Student: The target is a phage gp6-like head-tail connector protein: MNAIPTDQGMQHLRADDDDRDYVELLLSAAEDSAAQFMNRRFYADPDLLGEAVLDGTAGVDPIVINPSVRAACLLILGSLYSNREDVVVGAGSTELPLGSRSLLTPYRIGMGV

The starting design is a 72-residue minibinder: SNEDEIERLLRFLEFLREILRKLMEKAGIDEDVFELDPNDPNFDPNSDEGQAAILRRPIDEIEEEIEEKESQ

Predicted complex (target, then binder):
């Protein structure tokens, strides 16, 4: 389950409703990318975070999603969606978009270890 | 294309500026004196004030990228 509602991703992309399942998939990939960069998991709200902690699945220093992380995920989503519609697979398909690193870096843990 | 990339960056810049505006309003921050040091031991990236400070750098970066692309 994504922390960002699919409707927010749809609105951000101005996507056709026919692309809803595809946008949901790409949003999941964007959230995974942000989580990997921060080296921490994030959750939609404190209740879901608390459940993950009790289950032992939250890892180290989990967070509730905030505006910076949400913005970074939407920026990554936009990059993934744009590249998918262009059949040319190009450079930067695995790199975080400009701006996303600045949004995520303050929440990153484990740097240097 | 360059024109498509500029348009996408402009839309995202507008999105970030709206988030910043709402955070500053909620926190009661005066835009003229707002300056936080991320290396300050009291810096809290989870506070409204801290989140607003974090947005300043990516906004600046995107503005500079747009200006550079427009000058080409």
């Amino acid at each position: 389950m994504n922390a960002i509602p699919t409707d927010q991703g749809m609105q951000h992309l101005r996507a056709d409703d026919d692309d809803r399942d595809y946008v949901e998939l790409l949003l999941s990939a964007a959230e995974d990318s942000a989580a990997q960069f921060m080296n921490r998991r994030f959750y939609a709200d404190p209740d879901l975070l608390g459940e993950a902690v009790l289950d032992g699945t939250a890892g180290v220093d989990p967070i509730v999603i905030n505006p910076s992380v949400r913005a970074a995920c939407l920026l990554i989503l936009g990059s993934l969606y744009s590249n998918r519609e262009d059949v040319v697979v190009g450079a930067g398909s695995t790199e975080l978009p400009l701006g996303s690193r600045s949004l995520l870096t303050p929440y990153r843990i484990g740097m240097g270890v | 294309s360059n024109e498509d990339e500029i348009e996408r960056l402009l839309r995202f810049l507008e999105f970030l500026r709206e988030i910043l505006r709402k955070l500053m309003e909620k926190a009661g921050i005066d835009e003229d004196v707002f300056e936080l040091d991320p290396n300050d031991p009291n810096f809290d990236p989870n506070s409204d004030e801290g989140q607003a400070a974090i947005l300043r750098r990516p906004i600046d970066e995107i503005e500079e990228e747009i200006e550079e692309k427009e000058s080409q």

Where do they meet?

Tutor: On a largely helical, nonpolar surface. Binder helix 1 lies against target His12, Ala71, Leu74 and Leu75, while helix 3 and a loop cover target Pro67 and the stretch from Leu98 to Tyr107. All structures and binding changes here are computed, with no measurement to confirm them. Each mutant is compared with the template, the best design so far.

Student: What does P58L do? Binder Pro58, in helix 3, rests on target Gly99, Ser102 and Leu103.

Tutor: It is predicted to be severely damaging. No reliable bound structure emerges; leucine may be too bulky here.

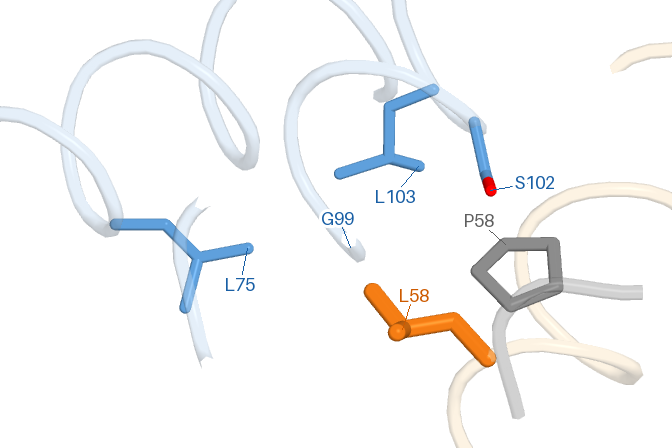
P58L with target Leu75, Gly99, Ser102 and Leu103; close-ups show the old side chain gray, the new one orange and target residues blue. Only one of the repeated predictions is pictured each time, with dashes for its possible hydrogen bonds; the text counts only contacts that most of the models share.

Student: Binder Glu61, also in helix 3, hydrogen-bonds to target Ser102. What about E61Q?

Tutor: Predicted binding is weaker, and the binder's placement is uncertain. Glutamine can still hydrogen-bond, so the charge may matter in this template.

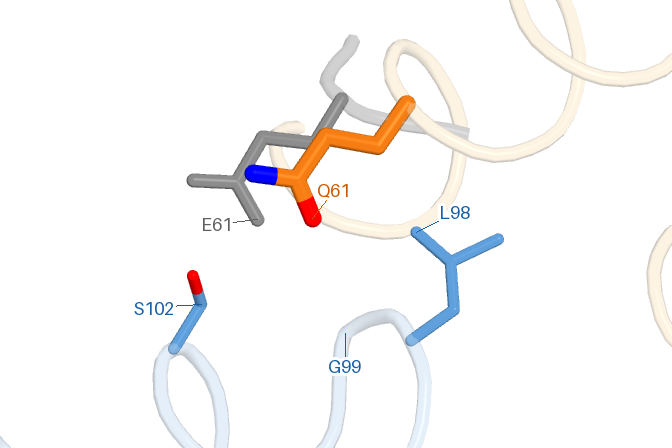
E61Q with target Leu98, Gly99 and Ser102.

Student: And R11E? In helix 1, binder Arg11 touches target Arg14, another positive residue.

Tutor: The predicted effect is negative, with no dependable pose. Opposite charges should attract, so that contact does not explain the result.

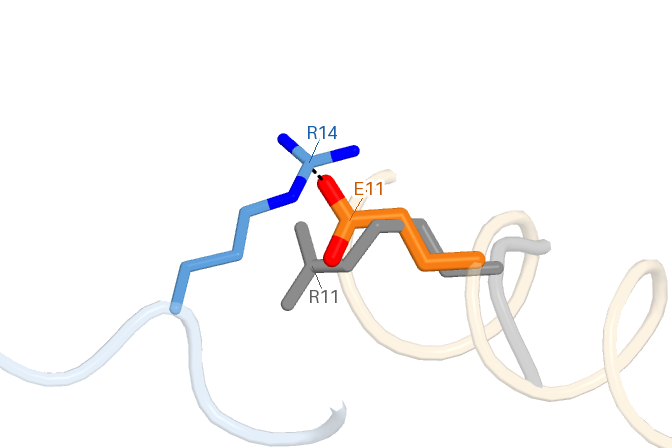
R11E beside target Arg14.

Student: Suppose helix 1 takes R11D, F12N and L16E together. Binder Arg11 meets target Arg14, binder Phe12 covers target His12, Ala71 and Leu75, and binder Leu16 grazes target Ala71.

Tutor: Predicted binding is much weaker, and the interface is unresolved. Polar groups may suit this patch poorly, but no single replacement can be blamed.

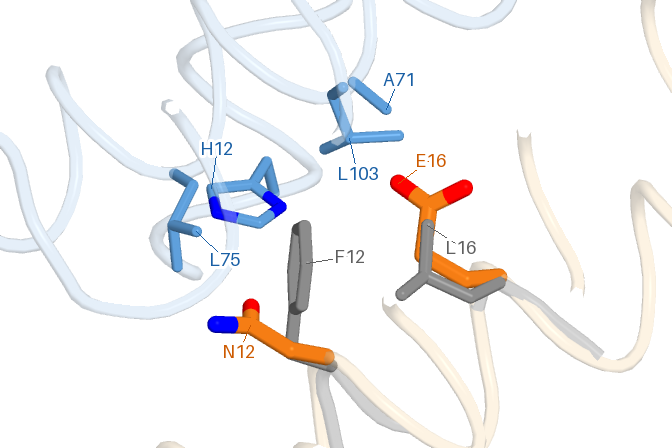
F12N and L16E, overlaid on the template's pose, with target His12, Ala71, Leu75 and Leu103.

Student: What about Q51H, where binder Gln51 in helix 3 leans on target Pro67?

Tutor: The predicted effect is strongly negative. Without a trustworthy pose, the reason is unclear, though a rigid ring may fit these surroundings poorly.

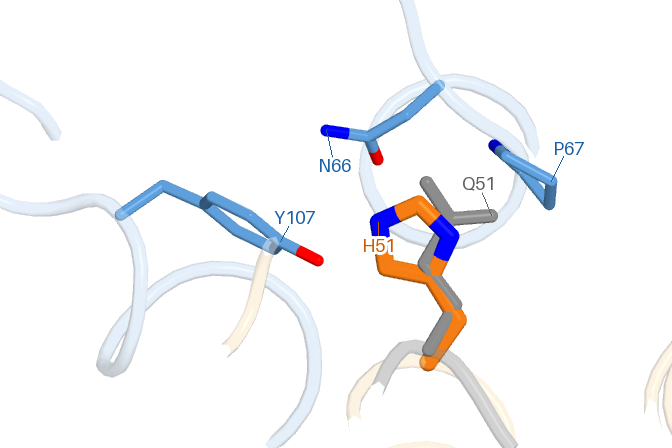
Q51H with target Asn66, Pro67 and Tyr107.

Student: R11K keeps the positive charge next to target Arg14. How does it fare?

Tutor: It is predicted to be damaging, leaving the docking uncertain. Since glutamate also loses, arginine's shape may count for more than its charge.

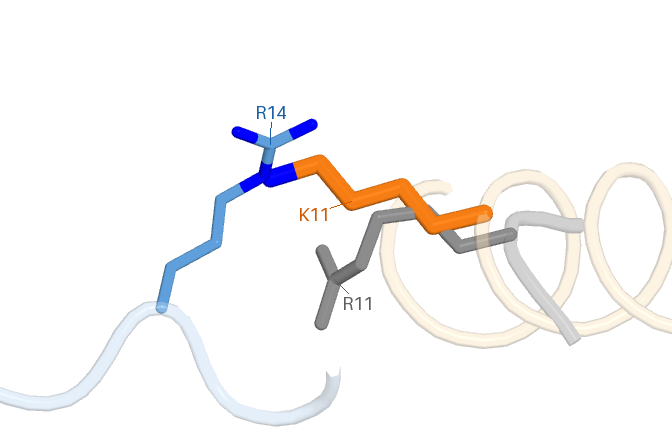
R11K beside target Arg14.

Student: And L16F, enlarging the residue that brushes target Ala71?

Tutor: Predicted binding weakens. New contacts cannot be assigned, but the ring may crowd helix 1 against the target.

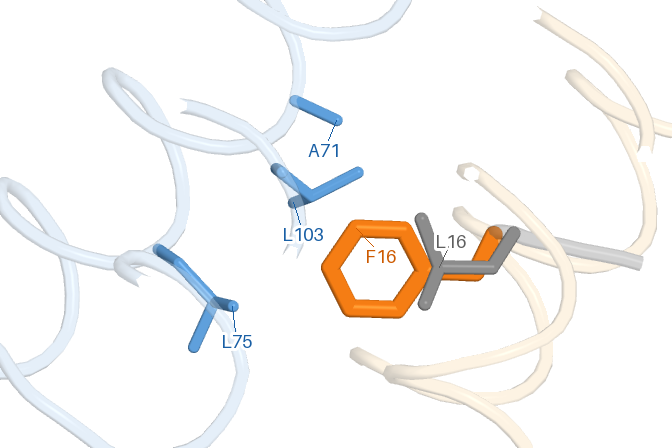
L16F with target Ala71, Leu75 and Leu103.

Student: What does E61N do at the hydrogen bond to target Ser102?

Tutor: It is predicted to be very damaging, with no credible complex. Asparagine is neutral and shorter than glutamine, so it perhaps loses reach as well as charge.

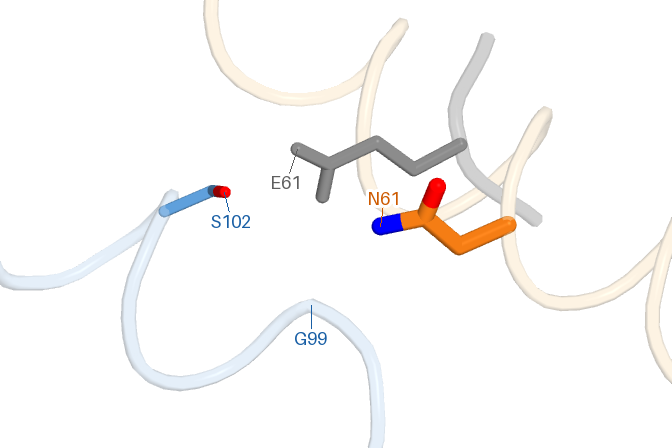
E61N with target Gly99 and Ser102.

Student: In the binder's loop, Pro45 lies against target Tyr107 and hydrogen-bonds to it through the backbone. What about P45R?

Tutor: The predicted effect is negative, and the binding mode is unclear. Proline's rigidity may hold the loop in position.

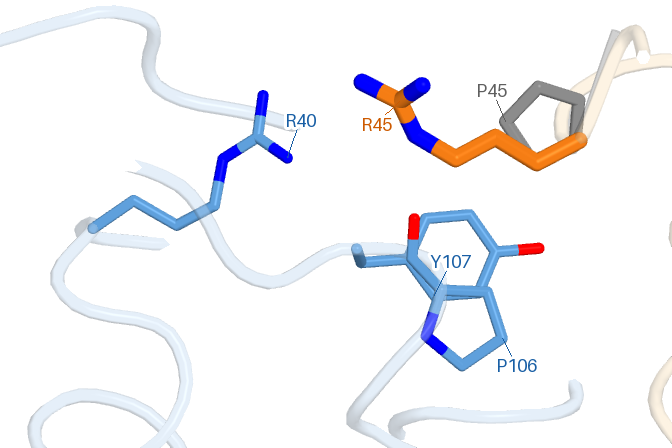
P45R with target Arg40, Pro106 and Tyr107.

Student: And P58K, at the proline touching target Gly99, Ser102 and Leu103?

Tutor: Predicted binding is far weaker, without a reliable pose. Like leucine, lysine probably needs too much room, and burying its charge could add a cost.

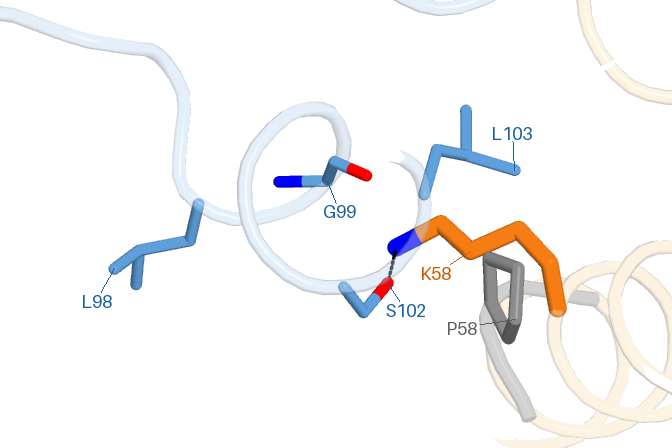
P58K with target Leu98, Gly99, Ser102 and Leu103.

Student: E61T puts a hydroxyl where glutamate bonds to target Ser102. What follows?

Tutor: It is predicted to be damaging. The geometry is uncertain, but threonine may be too short to reach the serine.

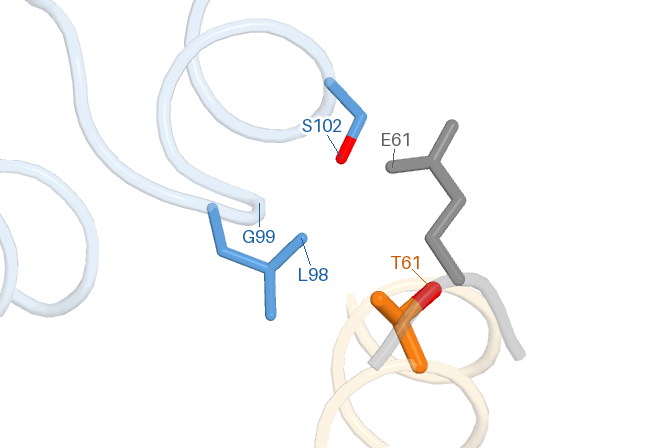
E61T with target Leu98, Gly99 and Ser102.

Student: How about I54Y, L55H and E61L in helix 3? Binder Ile54 contacts target Pro106 and Tyr107, binder Leu55 skims target Ser68 and Leu103, and binder Glu61 bonds to target Ser102.

Tutor: Together their predicted effect is strongly negative, with no convincing placement. Leucine cannot make that side-chain hydrogen bond, and the rings may crowd the interface, but these effects cannot be separated.

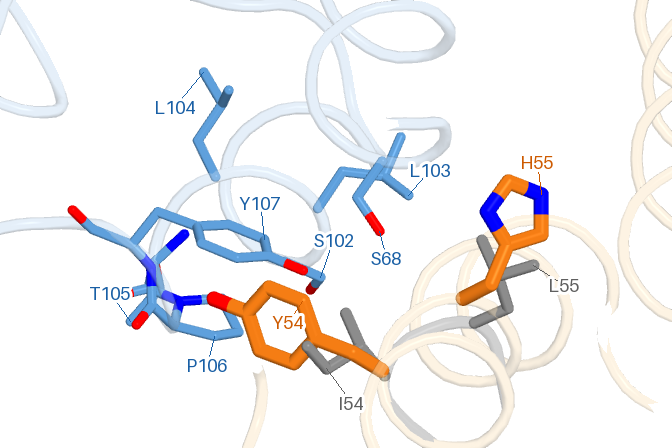
I54Y and L55H, overlaid on the template's pose, with target Ser68 and Ser102 through Tyr107.

Student: And P58A, again facing target Gly99, Ser102 and Leu103?

Tutor: It is predicted to be advantageous, and this mutant becomes the template. Binder Ala58 touches only target Leu103. Alanine probably suits the helix better than proline while fitting where leucine and lysine do not.

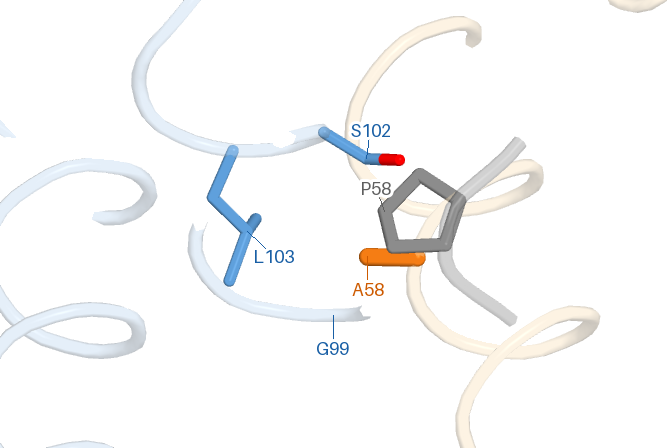
P58A with target Gly99, Ser102 and Leu103.

Student: Binder Phe12 now contacts target His12, Ala71, Leu74 and Leu75. What does F12L do?

Tutor: It is predicted to be tolerated, with about the same binding, so the template stays. Binder Leu12 keeps target Ala71 and Leu75, while binder Phe15, Leu16 and Ile19 gain contacts with target Arg70, Ala71 and Pro67, respectively. These may offset the lost ring.

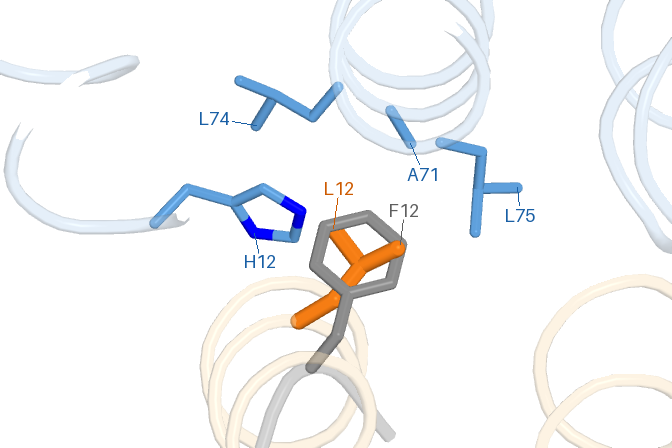
F12L with target His12, Ala71, Leu74 and Leu75.

Student: And P45Y? Here the proline touches target Pro106 and Tyr107, with its backbone bond to the latter.

Tutor: Predicted binding is weaker. Tyrosine keeps all those contacts, so they do not explain the loss. As with arginine, a looser loop is plausible.

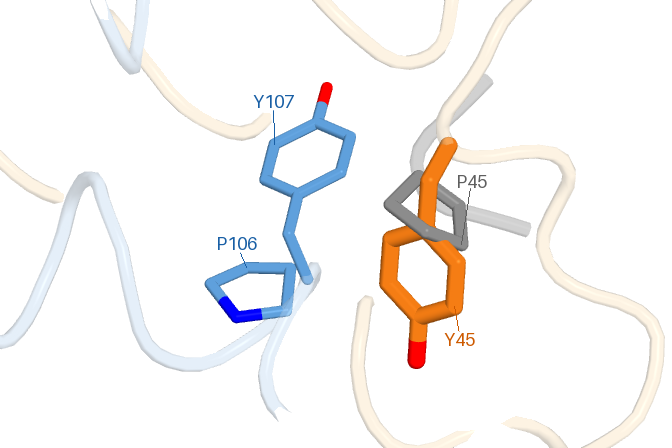
P45Y with target Pro106 and Tyr107.

Student: What about F12E, replacing the ring on target His12, Ala71, Leu74 and Leu75?

Tutor: Predicted binding is much stronger, and F12E joins P58A in the template. Binder Glu12 touches only target Leu75, but binder Phe15 gains target His12 and Leu75, and binder Leu16 also reaches that leucine. Binder Arg8 loses a hydrogen bond to target Ser82, and binder Arg11 is no longer close to the charge of target Arg14. Helix 1 seems to resettle with better packing and less repulsion, a relief not seen with F12L.

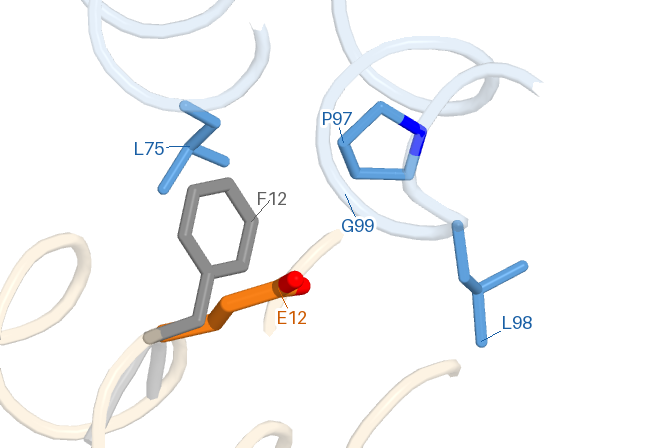
F12E, with the old binder overlaid on the new pose, near target Leu75, Pro97, Leu98 and Gly99.

Student: What if I19F, Q51H and E61Q come together? Binder Ile19 in helix 1 touches target Ala71, binder Gln51 meets target Asn66 and Pro67, and binder Glu61 bonds to target Ser102.

Tutor: The predicted effect is positive, and all three enter the template. Binder Phe19 spans target Pro67 and Ala71, while binder His51 and Gln61 keep their predecessors' contacts. Binder Glu12 gains a hydrogen bond to the backbone of target Gly99, binder Leu23 reaches target Pro67, and binder Leu16 leaves target Leu103.

Broader packing around target Pro67 may help, but no mutant isolates I19F. Q51H and E61Q are each predicted to be damaging alone in the starting design, so their effects may depend on context or be outweighed here.

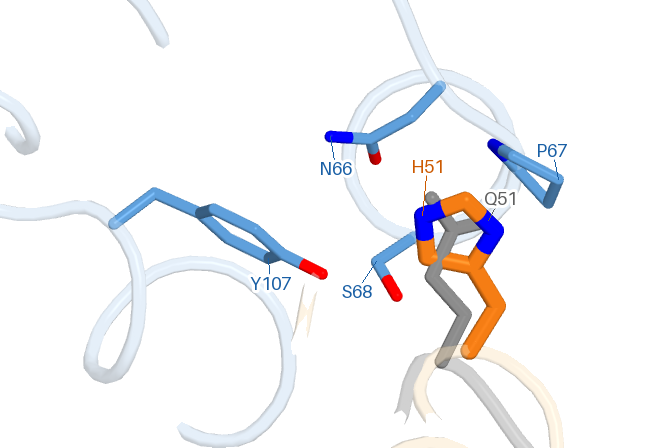
Q51H with target Asn66, Pro67, Ser68 and Tyr107.

Student: And I54F? Binder Ile54 now sits against target Leu103, Pro106 and Tyr107.

Tutor: Predicted binding is essentially unchanged, and the template keeps isoleucine. The ring holds target Pro106 and Tyr107 but loses Leu103, and binder Pro45 stops packing against target Tyr107. Extra bulk apparently adds nothing.

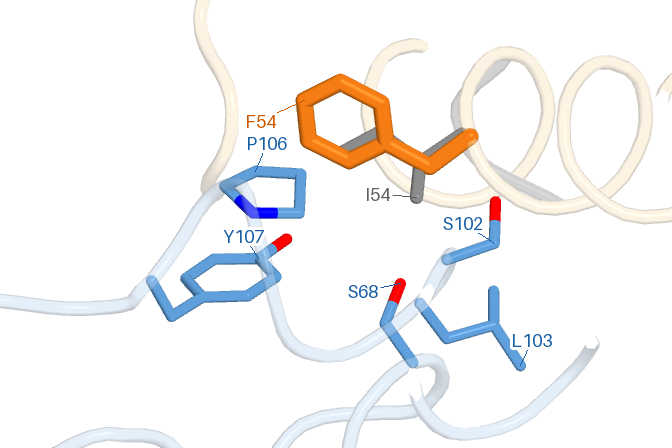
I54F with target Ser68, Ser102, Leu103, Pro106 and Tyr107.

Student: Which design is best overall?

Tutor: The one carrying F12E, I19F, Q51H, P58A and E61Q, with a confidently modelled interface and much stronger predicted binding than the start: SNEDEIERLLRELEFLREFLRKLMEKAGIDEDVFELDPNDPNFDPNSDEGHAAILRRAIDQIEEEIEEKESQ

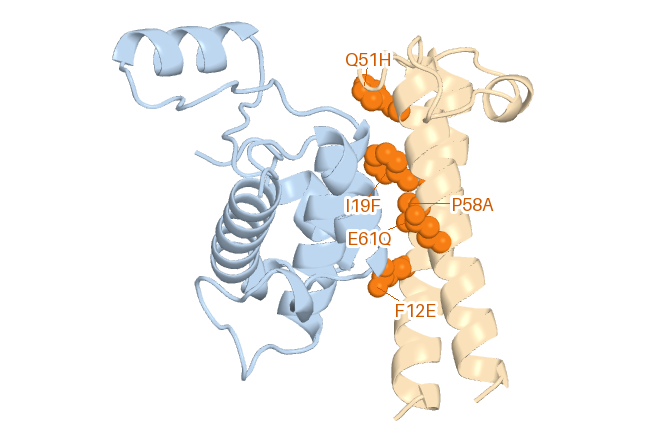
The final complex, with the target pale blue, the binder pale orange and side chains that differ from the start as orange spheres.

Student: So what does this target want from a binder?

Tutor: The predictions favor nonpolar packing from two helices. In helix 1, binder Phe15, Leu16, Phe19 and Leu23 together cover target Pro67, Ala71, Leu74 and Leu75. In helix 3, binder Ile54, Leu55 and a small Ala58 gather around target Leu103, with binder Ile62 on target Leu98. Between the helices, binder Pro45 holds target Tyr107.

They also favor a few polar binder residues: Glu12 reaching the backbone of target Gly99, and a long hydrogen-bonding side chain at 61 for target Ser102. Binder Gln61 and His51 are supported only in combination with the other retained replacements.

On the binder, they argue against large residues at 58, short ones at 61 and replacing Pro45, and, in the starting context, against phenylalanine at 16 or exchanging Arg11 on charge reasoning alone.